# Mutating a nanobody against a VapC family toxin

The target is a VapC family toxin from a type II toxin-antitoxin system of Lichenihabitans.

Target sequence: MKAVLIDTHALAWGLYASRRLSNVARTTIGEAENVFVSPASLYEMAHKVRLGKWPEMAPFLPNLIDELVEQGIEMVQLDAKICVLAGSMAWPHRDPFDRLLATTALSHAVPIVSADSIFDGIVSRIW

Starting nanobody, numbered sequentially along the chain: QVQLVESGGGLVQAGGSLRLSCTASGRTDGINAMAWFRQAPGKEREFLATVIWSTGRTYYMDSVKGRFTISRDKGKNTVYLQMDSLKPEDTAVYYCTAFDDDLGGWAYWGQGTQVTVSS

All structures and mutation effects described here were inferred from computer predictions, and none was measured.

## CDR loops facing target Tyr16, Glu56 and Phe60

The first candidate carried F99V in CDR3, and its predicted affinity was much lower. Phe99 had rested against target Tyr16 and Glu56, whereas the valine version could not be placed reliably on the target. In this background, the smaller side chain may have left too much space unfilled.

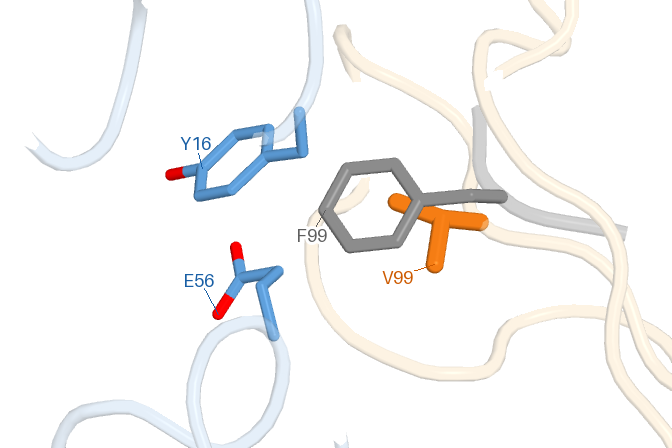
F99V beside target Tyr16 and Glu56, with the old side chain in gray, the new one in orange and target residues in blue. Here and below, any dashes link polar atoms that lie close in one sampled model; the text goes by what most predictions agree on, which may be fewer bonds.

Y59M, in CDR2, left predicted affinity about the same. Tyr59 had hydrogen-bonded to the backbone of target Leu15 and lain against Phe60 and Glu67. Methionine lost the bond but touched target Phe60 and Asn63, so its nonpolar bulk may have sufficed. The starting design remained the parent sequence.

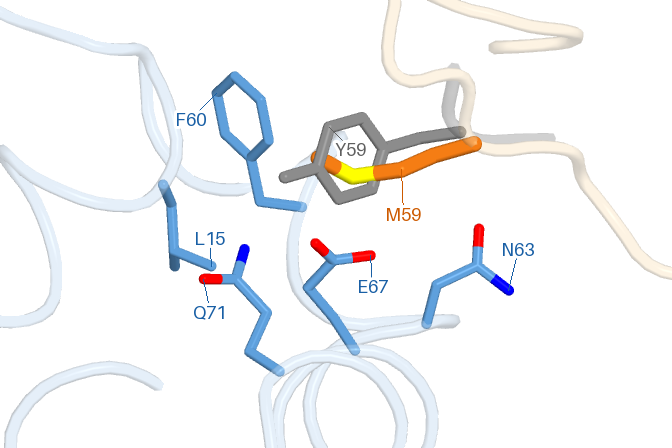
Y59M near target Leu15, Phe60, Asn63 and Glu67.

Together, D29Q in CDR1, R57M in CDR2 and D102R in CDR3 were computed to be strongly unfavorable. Asp29 had no steady contact, but Arg57 had formed a salt bridge with target Glu67, and Asp102 with target Arg19. No dependable complex emerged. Removing one charge and reversing the other could each have contributed.

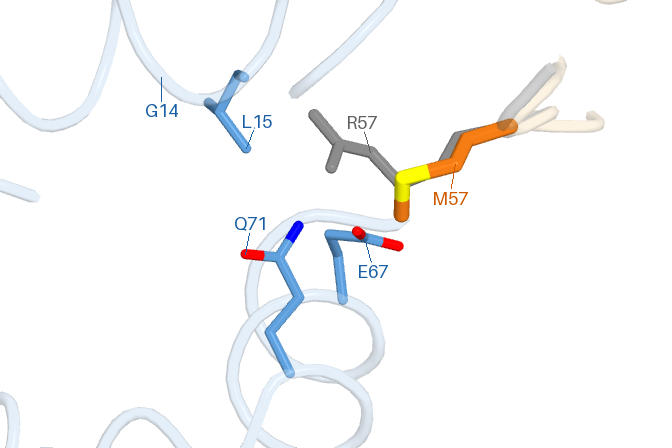
R57M overlaid on the parent's pose, near target Leu15 and Glu67.

A candidate with A33M in CDR1 and G105K and W106Y in CDR3 was about as likely to bind as its parent, by the model. Met33 reached target Tyr16 and Phe60, which alanine had not, while Lys105 found no steady partner. Tyr106 still touched target Glu56 but lost tryptophan's hydrogen bond to its backbone and the contacts with Pro59 and Phe60. Gains and losses may have canceled, and the mutations were not kept.

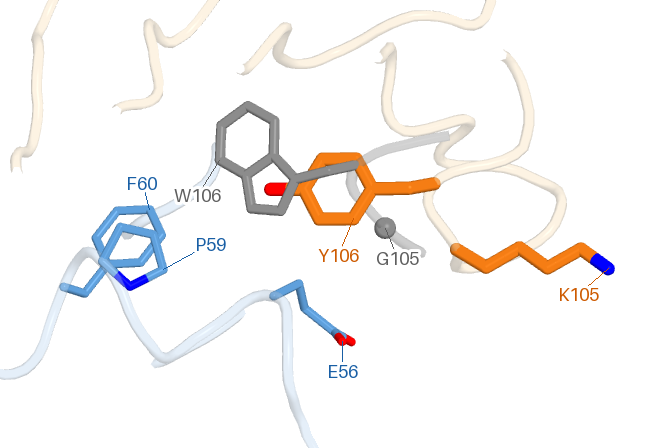
W106Y and G105K near target Glu56, Pro59 and Phe60.

## CDR3 and CDR1 around the target's Ser18–Arg20 loop

With D101S in CDR3, predicted affinity fell sharply. Asp101 had hydrogen-bonded to target Ser18, Arg19 and Arg20 and paired with Arg19's charge. The serine candidate had no reliable placement, suggesting that a short, neutral side chain could not hold this positively charged loop.

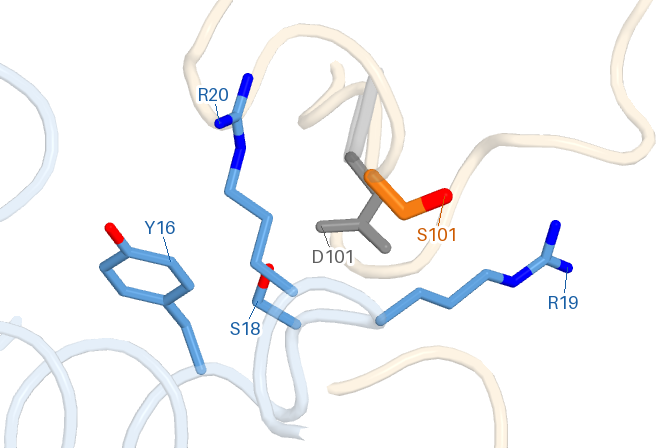
D101S beside target Ser18, Arg19 and Arg20.

G30I in CDR1, combined with F99V and W106Y in CDR3, was computed to be favorable. Ile30 only grazed target Arg19, as glycine had. Val99 kept target Glu56 but left Tyr16, and Tyr106 lay against target Pro55 and Glu56, giving up Pro59 and Phe60. Binder Thr50 and Tyr59 now met target Pro59. The contacts did not show which mutation helped, but F99V, costly alone, was evidently acceptable in this company. This became the parent sequence.

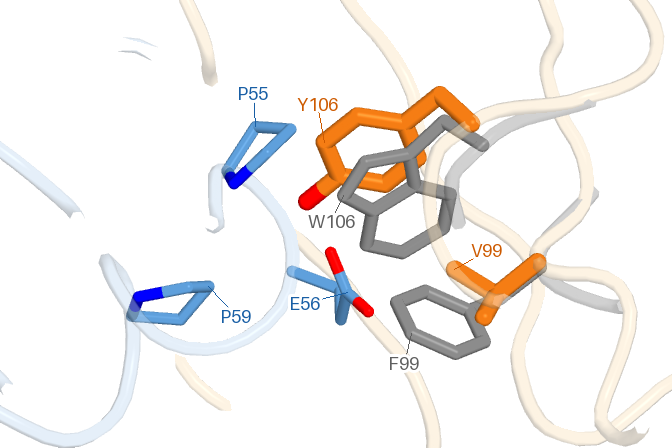
W106Y and F99V near target Pro55, Glu56 and Pro59, with the old binder overlaid on the new pose.

Y59R in CDR2 with D101E and D102S in CDR3 made binding far less likely, by the model. Tyr59 had touched target Pro59 and Phe60 and hydrogen-bonded to Glu67, and both aspartates had paired with target Arg19. The candidate's position was uncertain, and no single mutation could be blamed. Glutamate preserved the charge at 101, although its extra length may have misplaced it.

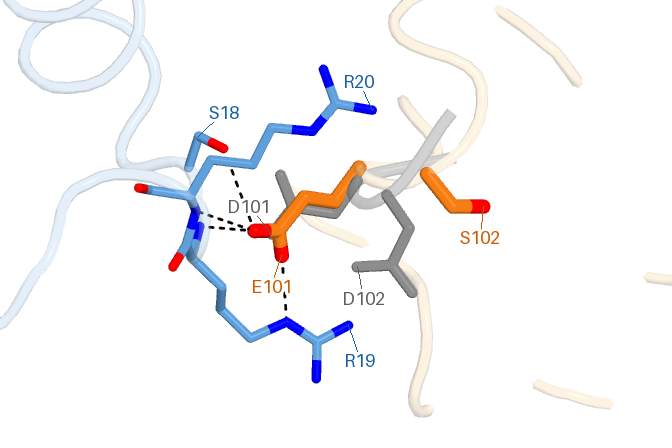
D101E and D102S beside target Ser18, Arg19 and Arg20.

## Contacts with target Tyr16 and its neighbors

Predicted affinity was much lower for D29V and I30W in CDR1 with I52M in CDR2. Asp29 and Ile30 had only brushed target Arg19, while Ile52 had sat against target Tyr16 and Phe60. No trustworthy complex was obtained. Tryptophan's bulk or the loss of isoleucine's branched fit were possible causes.

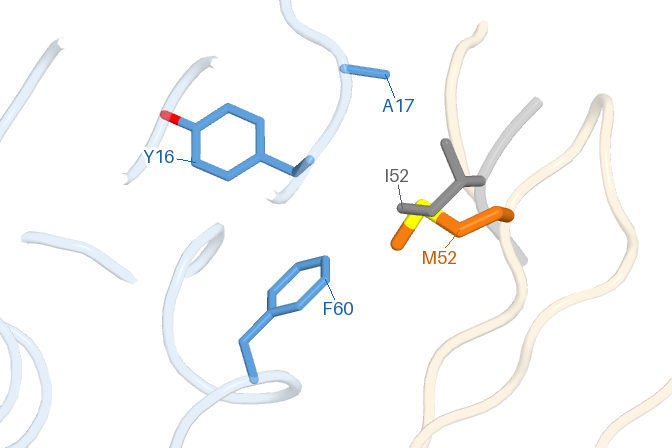
I52M near target Tyr16, Ala17 and Phe60.

On its own, A33M in CDR1 was computed to be strongly favorable. Alanine had made no steady contact, but methionine reached target Tyr16, Glu56 and Phe60. Its flexible, nonpolar chain probably filled space beside the aromatic rings, perhaps more usefully now that binder positions 99 and 106 were smaller. The mutation joined the parent sequence.

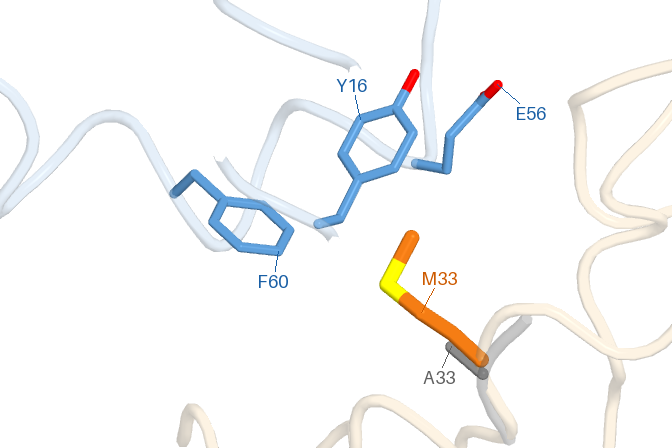
A33M among target Tyr16, Glu56 and Phe60.

## CDR3 between target Arg19 and Glu56

D101T left the nanobody far less likely to bind, by the model. Asp101 had held target Ser18, Arg19 and Arg20, and the threonine candidate could not be positioned with confidence. As with serine, a hydroxyl seemed a poor substitute for the carboxylate.

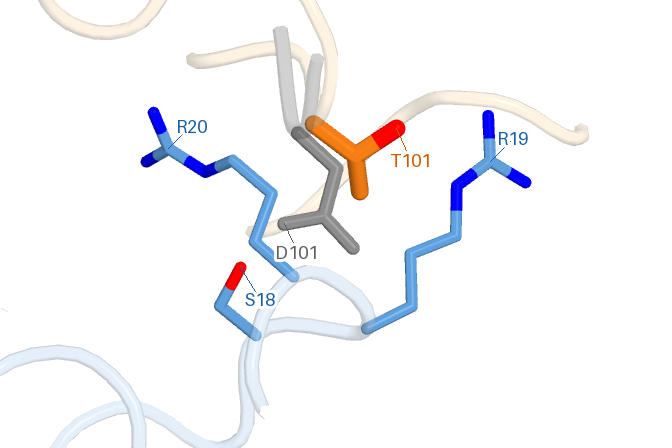
D101T overlaid on the parent's pose, beside target Ser18, Arg19 and Arg20.

For V99L, predicted affinity dropped steeply. Leucine kept valine's contact with target Glu56 and added Tyr16, and binder Asn32 gained a hydrogen bond to the backbone of target Ala17. These contacts did not explain the drop, though leucine may have competed for space with binder Met33.

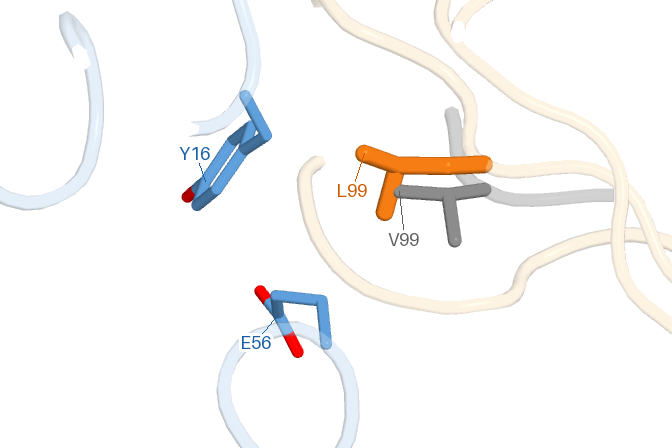
V99L beside target Tyr16 and Glu56.

D101S, tried again in the current parent sequence, was computed to be highly unfavorable. Serine still touched target Arg19 but lost aspartate's salt bridge and its hydrogen bonds to the loop. Binder Tyr59 also lost target Glu67. The added packing from Met33 apparently could not replace this polar anchor.

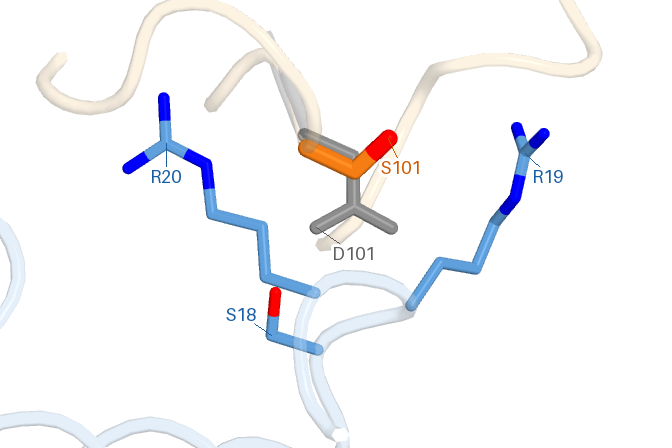
D101S next to target Ser18, Arg19 and Arg20.

G105R produced a much lower predicted affinity. The backbone of Gly105 had hydrogen-bonded to target Glu56, but arginine scarcely reached that residue despite its opposite charge. A long side chain may have disturbed the close backbone approach. Lysine had been tolerated earlier, but only with other mutations and before that bond had formed.

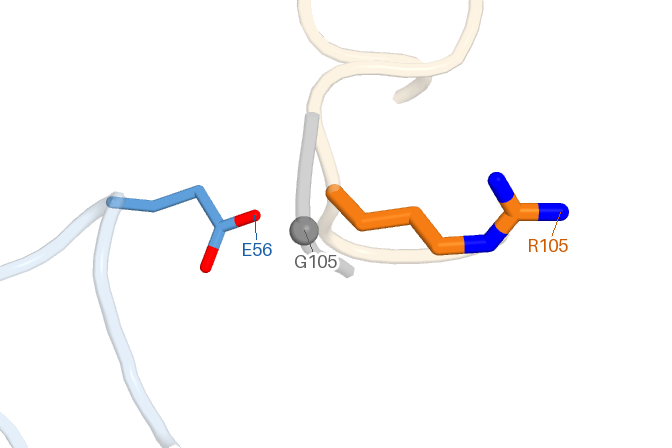
G105R near target Glu56.

## CDR1, CDR2 and CDR3 around target Arg19, Tyr16 and Glu67

N32A in CDR1 made binding more likely, by the model. Asparagine had hydrogen-bonded to the backbone of target Tyr16, and alanine packed against that residue instead. Binder Asp29 gained a salt bridge with target Arg19 as Asp101 lost its own, and binder Arg27 came close to that like charge. The smaller side chain may have let CDR1 settle more snugly. N32A was carried into the parent sequence.

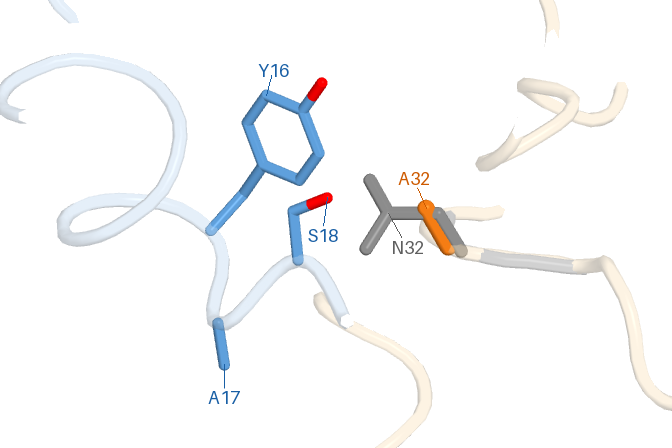
N32A beside target Tyr16, Ala17 and Ser18.

The CDR2 mutation Y59S was computed to be very unfavorable. Tyrosine had lain against target Phe60 and Glu67 and hydrogen-bonded to the latter, whereas serine only skimmed target Pro59. Since methionine had been tolerated earlier, lost bulk probably mattered more than the lost bond.

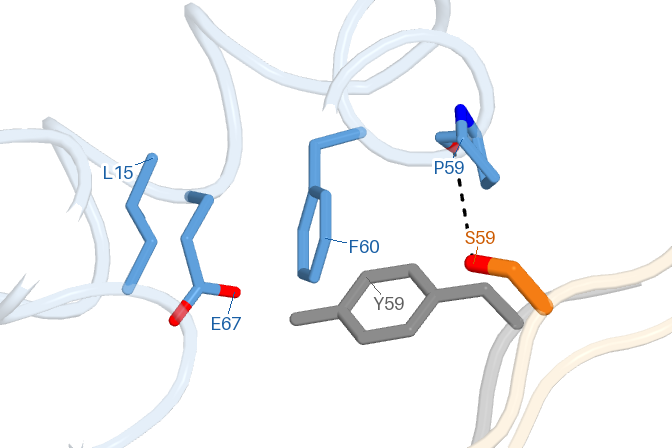
Y59S near target Pro59, Phe60 and Glu67.

Combining I30F in CDR1 with I52L and Y59R in CDR2 lowered predicted affinity greatly. Ile30 had rested on target Arg19, Ile52 on target Tyr16 and Phe60, and Tyr59 on target Phe60 and Glu67. No reliable complex was modelled. Altered shapes or a new charge beside the aromatic patch could have been responsible.

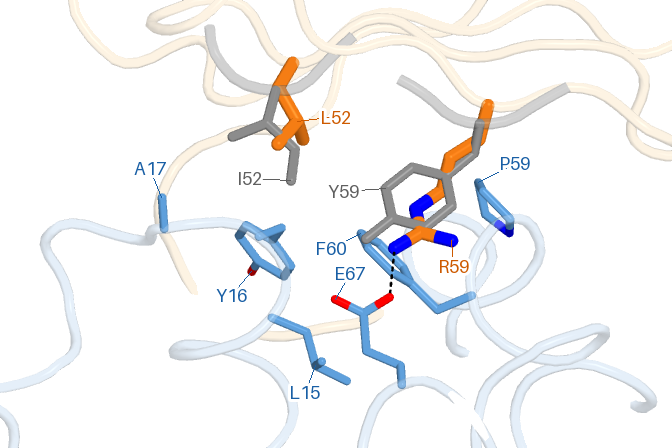
Y59R and I52L near target Tyr16, Phe60 and Glu67.

By the model, a candidate with D102L, G105L and Y106V in CDR3 was much less likely to bind. Asp102 had engaged target Arg19 and Arg20, Gly105 target Glu56, and Tyr106 target Pro55 and Glu56. The candidate's placement was doubtful. Aliphatic side chains may have suited these charged partners poorly, though the individual effects were not separated.

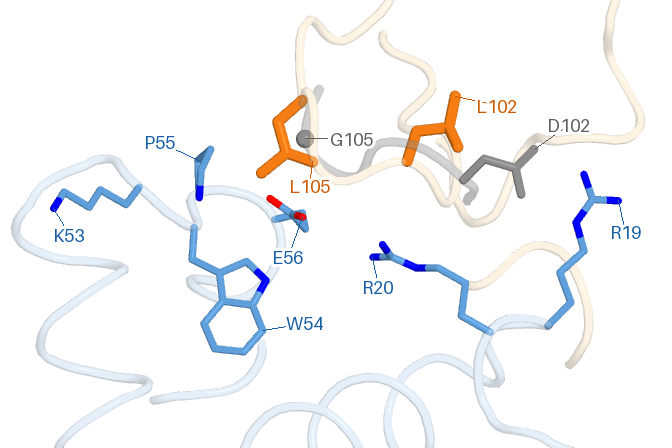
D102L and G105L overlaid on the parent's pose, near target Arg19, Arg20 and Glu56.

D29E in CDR1 made little difference to predicted affinity. Aspartate had made a salt bridge and a backbone hydrogen bond with target Arg19, which glutamate hardly touched. Binder Arg27 also moved away from Arg19, so reduced repulsion may have offset the loss. The parent sequence kept Asp29.

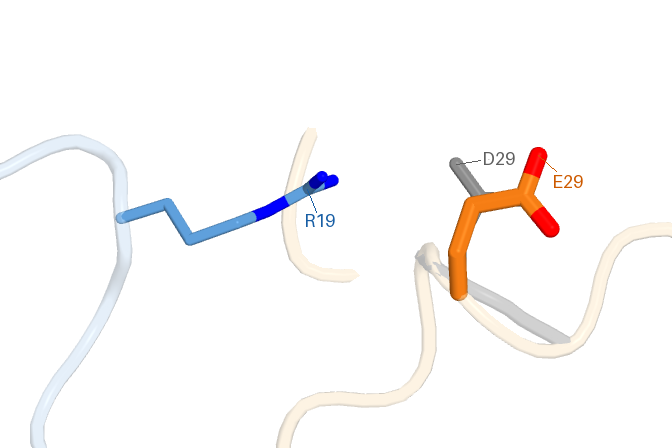
D29E beside target Arg19.

## The whole interface

The best design carried G30I, N32A, A33M, F99V and W106Y. Its predicted affinity was far higher than that of the starting nanobody, and its interface was modelled with confidence.

Final sequence: QVQLVESGGGLVQAGGSLRLSCTASGRTDIIAMMAWFRQAPGKEREFLATVIWSTGRTYYMDSVKGRFTISRDKGKNTVYLQMDSLKPEDTAVYYCTAVDDDLGGYAYWGQGTQVTVSS

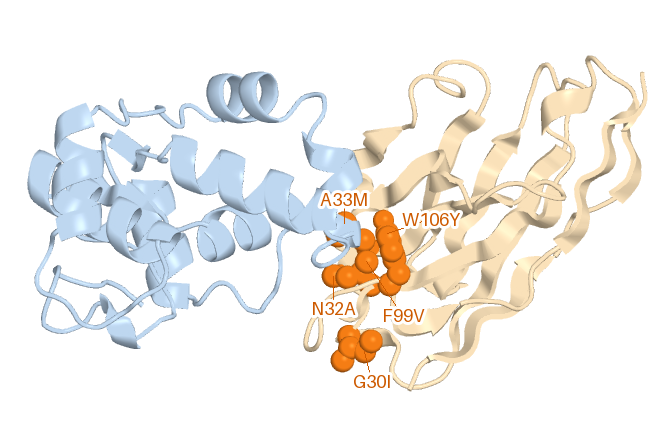
The final complex, with the target in pale blue, the binder in pale orange and the mutated side chains as orange spheres.

Against target Tyr16 and Phe60, the predictions favored well-fitted nonpolar side chains: a small alanine at binder position 32, methionine at 33 and a large residue, tyrosine or methionine, at 59. Binder Ile52 shared this patch, and Phe47 and Thr50 covered target Pro59, though none was tested alone.

At the target's Ser18–Arg20 loop, the predictions favored aspartate at binder position 101, probably for its hydrogen bonds as well as its charge. Binder Asp102 paired with target Arg19, and Arg57 with target Glu67 and Glu70, but both were changed only in combinations. Binder position 29 accepted either acidic residue.

Around target Glu56, the preferred binder residues were Gly105 and, as part of a set with Ile30, Val99 and Tyr106. The predictions argued against serine or threonine at 101, serine at 59, arginine at 105, leucine at 99 alongside Met33, and shrinking Phe99 with no accompanying changes.